Mutating a minibinder against SarZ

The target was the HTH-type transcriptional regulator SarZ from Actinomycetes: MQTRNDPLALESQICFALAVASRGVISAYRSVLEPINLTHPQYLVMLALWQHERLPVRKIAELLRLEAATVSPLIKRLEALDYVEKRRSSHDERIVEVSLTETGAKLRKTAEAIPGQMMAKLDMGEADLCELHSTMTRLIEAVDASHAQQQESSAQA

The starting design was a 67-residue minibinder: HMSRKERIEEMLEILDKIQQELREELEELEESAPDGPSPSYYEKQFIIMQKLLFIQEMKEFLRELLQ

In silico complex, binder last:
């Protein structure tokens, strides 16, 4: 049994906690998303569209930190579910934008219950989630800054 | 002998091939998915997505080494 103050204790390692939490949270979403026929990454696409209403595939990919080619199959599935549709841009007919159908737009009201369902499932309140989100945002920013520094000091053979 | 840059570029080409195969697998999964709830569909999609994310991150790291 390791001591509470051991800096190398497994339970004290932030990298381990993030890996476990990420897998666990995504897995927990399955039961609350299943009734609306969404997987977790499809739900993220819907979140982007509920917020912005219409986006090119590349902008959806940017928001999700995915490549456009990875997002395309997810969008095809959402189109098959009649949650989204593809339309040509009014500015350039070569650009295809993804927008909500009437069904997909109405689904937002059902989805508004999901955060509360997750809070109850994980026994976490709004204050806990707000603090967690702030901390994660700072961590993401720190990681992004660290990658920029590594580019400056890269070694080459 | 290959330079370090040439080895990194070869790794990127291998990752591109694996990534394309995974994207094709994802497309097939999404096209064949049932209209109702399916735990196996969610699990299969989750695994494919995790692999694609890892490859994307590996490619970004390798590209940074070339700069």
């Amino acid at each position: 049994m390791q001591t509470r103050n051991d800096p190398l204790a497994l339970e004290s390692q932030i990298c381990f906690a993030l890996a476990v939490a990420s897998r666990g949270v995504i897995s927990a979403y399955r039961s609350v998303l299943e009734p609306i026929n969404l997987t977790h990454p499809q739900y993220l696409v819907m979140l982007a569209l509920w917020q912005h209403e219409r986006l090119p595939v590349r902008k959806i990919a940017e928001l999700l930190r995915l490549e456009a080619a990875t997002v395309s199959p997810l969008i095809k599935r959402l189109e098959a579910l009649d949650y989204v549709e593809k339309r040509r841009s009014s500015h350039d007919e070569r650009i295809v934008e993804v927008s909500l159908t009437e069904t997909g737009a109405k689904l937002r009201k059902t989805a508004e219950a999901i955060p509360g369902q997750m809070m109850a499932k994980l026994d976490m309140g709004e204050a806990d989630l707000c603090e967690l989100h702030s901390t994660m945002t700072r961590l993401i920013e720190a990681v992004d800054a660290s990658h920029a520094q590594q580019q400056e000091s890269s070694a080459q053979a | 002998h290959m330079s370090r840059k040439e080895r990194i570029e070869e790794m990127l080409e291998i990752l591109d091939k694996i990534q394309q195969e995974l994207r094709e697998e994802l497309e097939e999964l999404e096209e064949s998915a049932p209209d109702g709830p399916s735990p196996s569909y969610y699990e299969k999609q989750f695994i494919i997505m995790q692999k694609l994310l890892f490859i994307q991150e590996m490619k970004e790291f390798l590209r940074e080494l070339l700069q």

All structures and binding changes here were predicted by computer, not measured at the bench.

The first round made P34G in the binder's loop, where the proline backbone hydrogen-bonded to target R77. With this mutation, the binder was expected to bind about as tightly as before, and the starting design stayed. Glycine made the same bond, which presumably had no need of the proline ring.

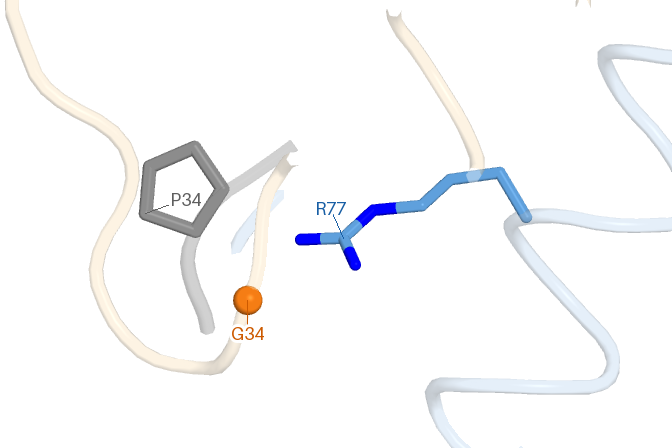
P34G beside target R77, with the old side chain in gray, the new one in orange and target residues in blue. Dashes in these pictures mark polar contacts in a single prediction; only those that persist from model to model count as bonds in the text.

Next came Q45H in helix 2, where the glutamine hydrogen-bonded to target T39 and lay against T39 and P41. The variant seemed, in the prediction, to bind about as strongly as the starting design and was not kept. Histidine preserved the packing and bonded to target Q42 instead, apparently an even trade. Elsewhere, binder K59 gained a salt bridge to target E67, while contacts with target P73 and R77 were lost.

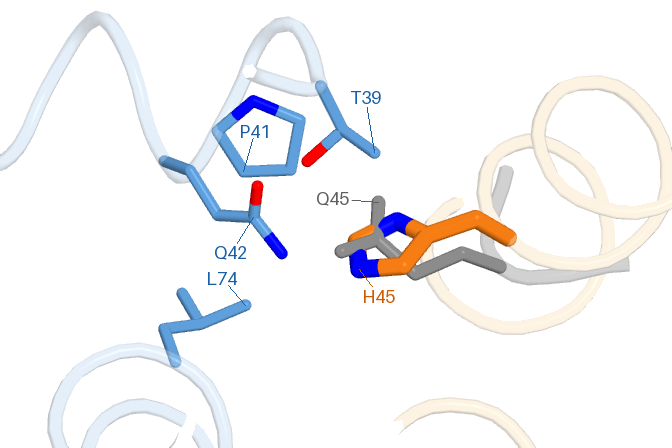
Q45H with target T39, P41, Q42 and L74.

L26F replaced a helix 1 leucine that rested on target P73. The predicted outcome was a loss of binding. Phenylalanine reached both P73 and L74 of the target, but binder M49 lost touch with target L66 and L74, suggesting that the ring crowded its neighbor.

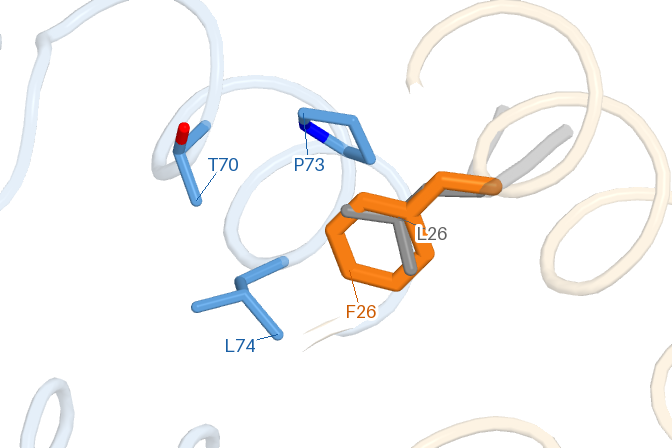
L26F with target T70, P73 and L74.

L65F, near the end of helix 2, changed a leucine with no consistent target contact. Modelled engagement of the target was essentially unchanged, and leucine stayed. Phenylalanine found no lasting partner either, which probably explains the indifference.

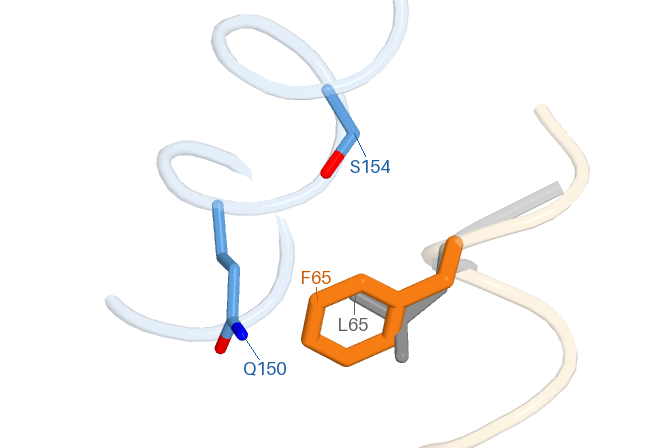
L65F with target Q150 and S154.

A33E altered another loop residue whose backbone bonded to target R77. With glutamate there, the binder was expected to bind less tightly. The variant could not be placed reliably on the target, so no contacts explain why an acid near an arginine failed to help.

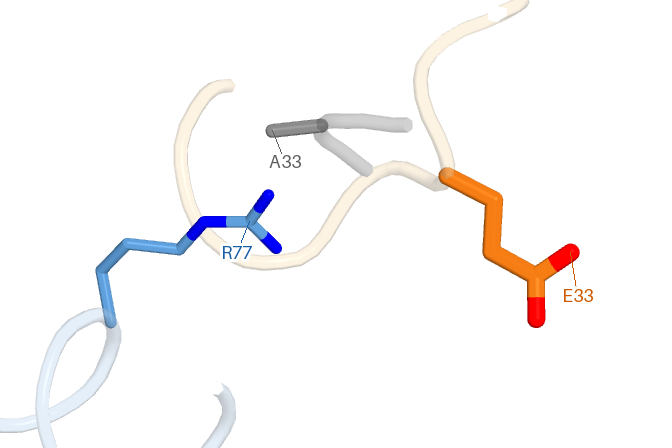
A33E, overlaid on the earlier design's pose, with target R77.

L26M returned to the leucine on target P73. This variant appeared by calculation to bind less strongly than the starting design. Methionine still touched P73, but binder E30 no longer did, and binder M49 again lost target L74; a new bridge from binder K59 to target E67 did not compensate. Both replacements suggest that leucine's compact, branched shape let its neighbors pack.

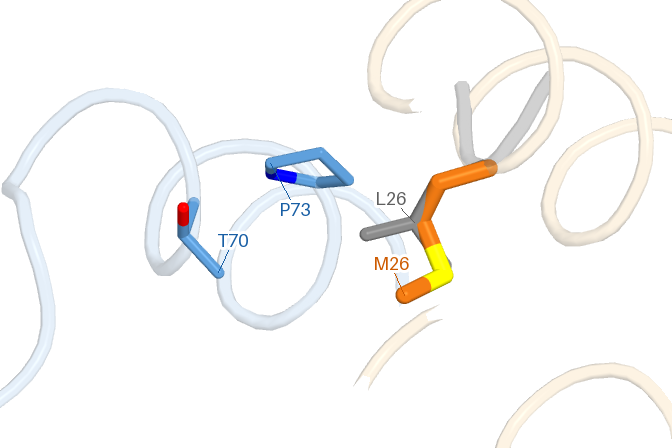
L26M with target T70 and P73.

Y42R exchanged a helix 2 tyrosine lying against target R30, L38 and T39. The result was a large predicted loss of binding. No dependable bound structure emerged, but removing a broad aromatic surface and putting a positive charge beside target R30 could both have hurt.

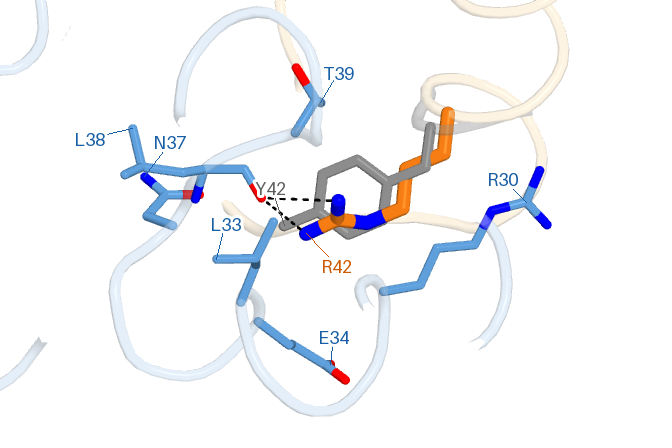
Y42R with target R30, L33, E34, N37, L38 and T39.

Q56W replaced a helix 2 glutamine that hydrogen-bonded to the backbone of target R65 and E67 and packed against L66 and E67. Computed engagement waned. Tryptophan retained only the E67 packing, and binder R23 lost its bond to target T70. New packing elsewhere, on target I26 and R30, apparently could not replace an amide able to both donate and accept hydrogen bonds.

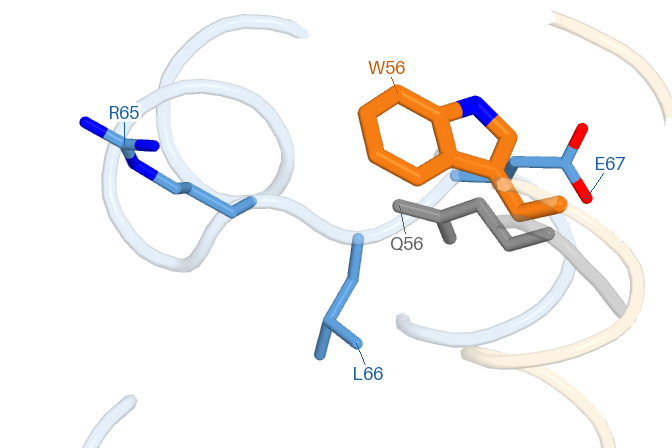
Q56W with target R65, L66 and E67.

Q19R+P34Q+E43Q changed three sites: binder Q19 hydrogen-bonded to target E67, the P34 backbone bonded to target R77, and E43 formed a salt bridge with target R30. With all three mutations, the binder was expected to bind far less tightly. Its placement was uncertain, and no single mutation can be blamed.

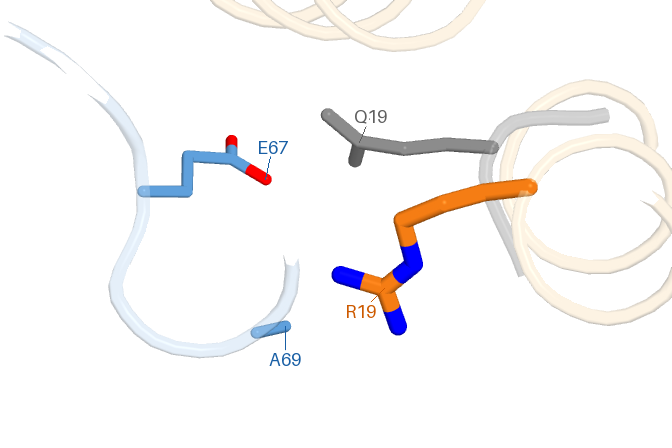
Q19R with target E67 and A69.

F46Y added a hydroxyl to a helix 2 ring that sat on target I26. The variant was predicted to bind more strongly than the starting design and became the best design so far. Tyrosine kept I26 and reached target R23, while binder P39 settled against target R30. A polar tip plausibly suited a hydrophobic patch bordered by arginines.

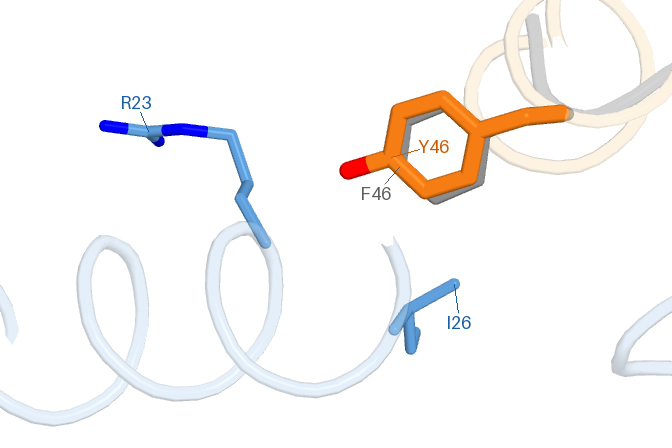
F46Y with target R23 and I26.

On that background came R23L+G36I+Q45H. Binder R23, in helix 1, made a salt bridge to target E67, a hydrogen bond to T70 and a contact with A69. In the loop, G36 only grazed target N37, while Q45 met target T39 and P41. The computed outcome was a gain in binding, and all three were carried forward.

L23 kept only target A69, I36 still just brushed target N37, and H45 again switched its bond to target Q42. Binder K59 bridged to target E67, perhaps standing in for the lost arginine. Binder D35 and Y42 gained contacts with target N37 and E34 respectively, though other packing on target P73 and E34 lapsed. Q45H alone had been neutral earlier, and the credit cannot be assigned to any one mutation.

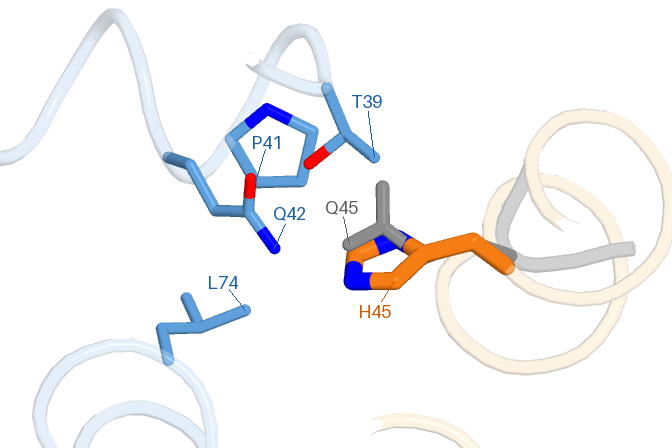
Q45H with target T39, P41, Q42 and L74.

P39S changed a proline early in helix 2 that by now had no persistent target contact. Predicted engagement stayed about the same, so proline remained. Serine made a backbone hydrogen bond to target R30, which may have been worth little more than a bond to water.

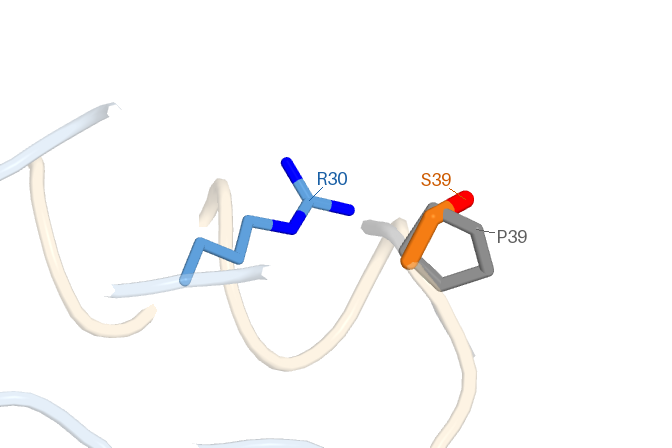
P39S with target R30.

The next round tried E30W+Y46W+Q67N. Binder E30, in helix 1, hydrogen-bonded to target Q42 and leaned on R77; Y46 touched target I26; and the terminal Q67 had no regular partner. With these mutations, much weaker binding was expected. The complex could not be modelled with confidence. Either tryptophan might have been too bulky, but neither was tested alone.

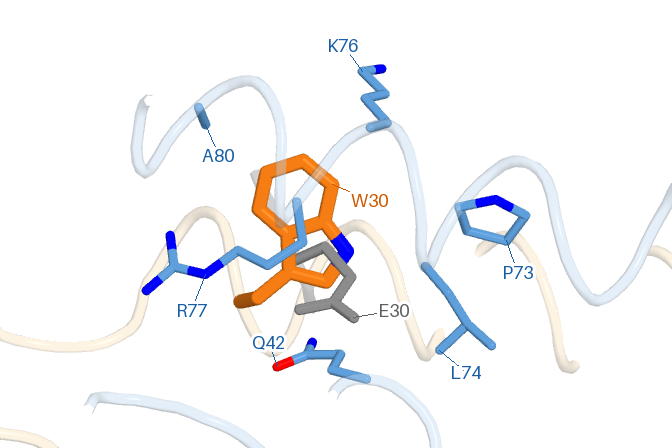
E30W with target Q42, P73, L74, K76, R77 and A80.

E30D shortened that same glutamate, which touched target Q42 and R77. In the prediction, this variant bound more strongly than the best design so far, and it took its place. Aspartate gave up Q42, stayed against R77 and added a backbone hydrogen bond to it, while binder H45 lost target P41. The shorter acid may have let the backbone approach the arginine while keeping a negative charge nearby.

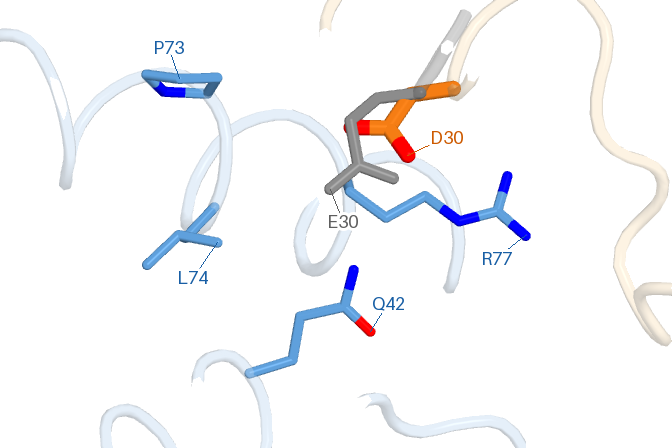
E30D with target Q42, P73, L74 and R77.

L23I+D35Y+K59Y followed, replacing residues that respectively touched target A69, touched target L81 and bridged to target E67. The modelled outcome was a loss of binding. I23 shifted to target P73, Y35 kept L81 and added target N37, and Y59 made no stable contact. Losing the salt bridge is a plausible cause, although the effects were not separated.

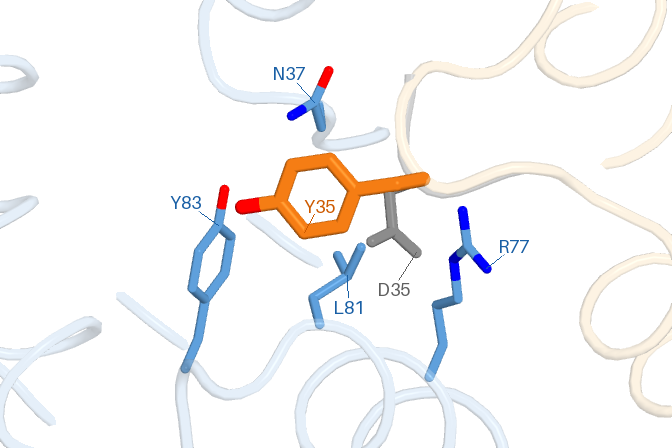
D35Y with target N37, R77, L81 and Y83.

D30L replaced the aspartate that lay against target R77 and bonded to it through the backbone. Predicted engagement fell sharply. Yet leucine kept both interactions and added target P73, and binder M49 gained target L66. The contacts do not explain the loss; the missing negative charge near target R77 might.

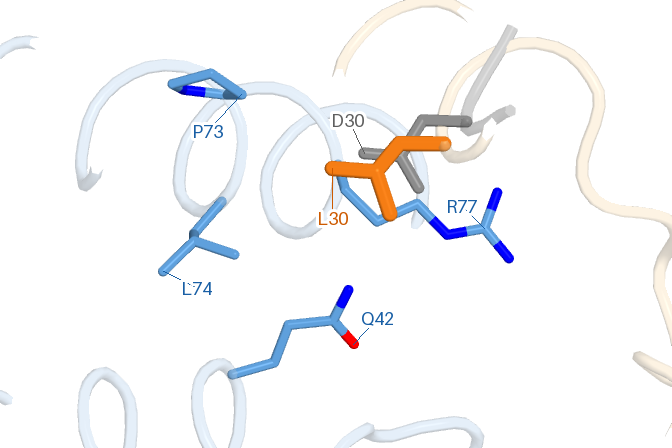
D30L with target Q42, P73, L74 and R77.

D30F put a ring in place of the same aspartate beside target R77. With it, the binder was expected to bind far less tightly, so aspartate stayed. Phenylalanine kept the backbone bond and covered target P73, L74 and R77, and packing grew elsewhere. However, binder Y41 and H45 lost their bonds to target Q42, as did P34 to target R77. As with leucine, extra packing apparently could not make up for the acid.

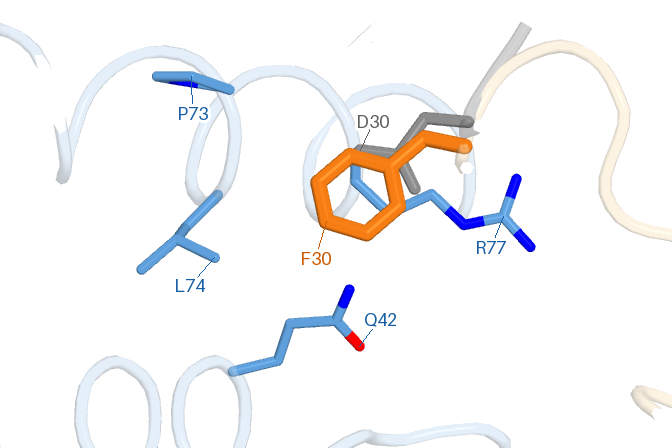
D30F with target Q42, P73, L74 and R77.

The best design overall, predicted to bind far better than the start, carried R23L+E30D+G36I+Q45H+F46Y: HMSRKERIEEMLEILDKIQQELLEELEELDESAPDIPSPSYYEKHYIIMQKLLFIQEMKEFLRELLQ

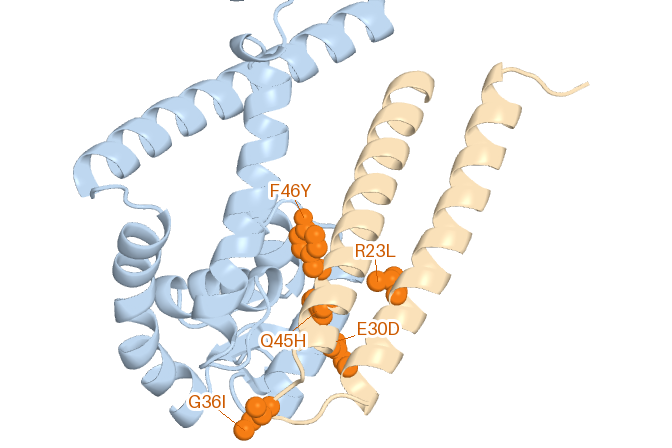
The whole final complex, with the target pale blue, the binder pale orange and side chains that differ from the start as orange spheres.

Against SarZ, the predictions favor a short acid at binder position 30 beside target R77, which also takes backbone bonds from binder A33 and P34. They favor leucine at 26 on target P73, leaving binder M49 room to reach target L74, and tyrosines at 42 and 46 against target R30 and I26. Around target E67, they favor glutamine at 56 for bonding to the backbone and, less certainly, lysine at 59 for the charge. Glutamine or histidine serves at 45, while L23 and I36 are supported only as part of a combination. Positions 34, 39 and 65 each tolerated a substitution. The predictions argue against hydrophobic residues at 30, longer or larger ones at 26, glutamate at 33, arginine at 42 and tryptophan at 56, even where these bring new contacts.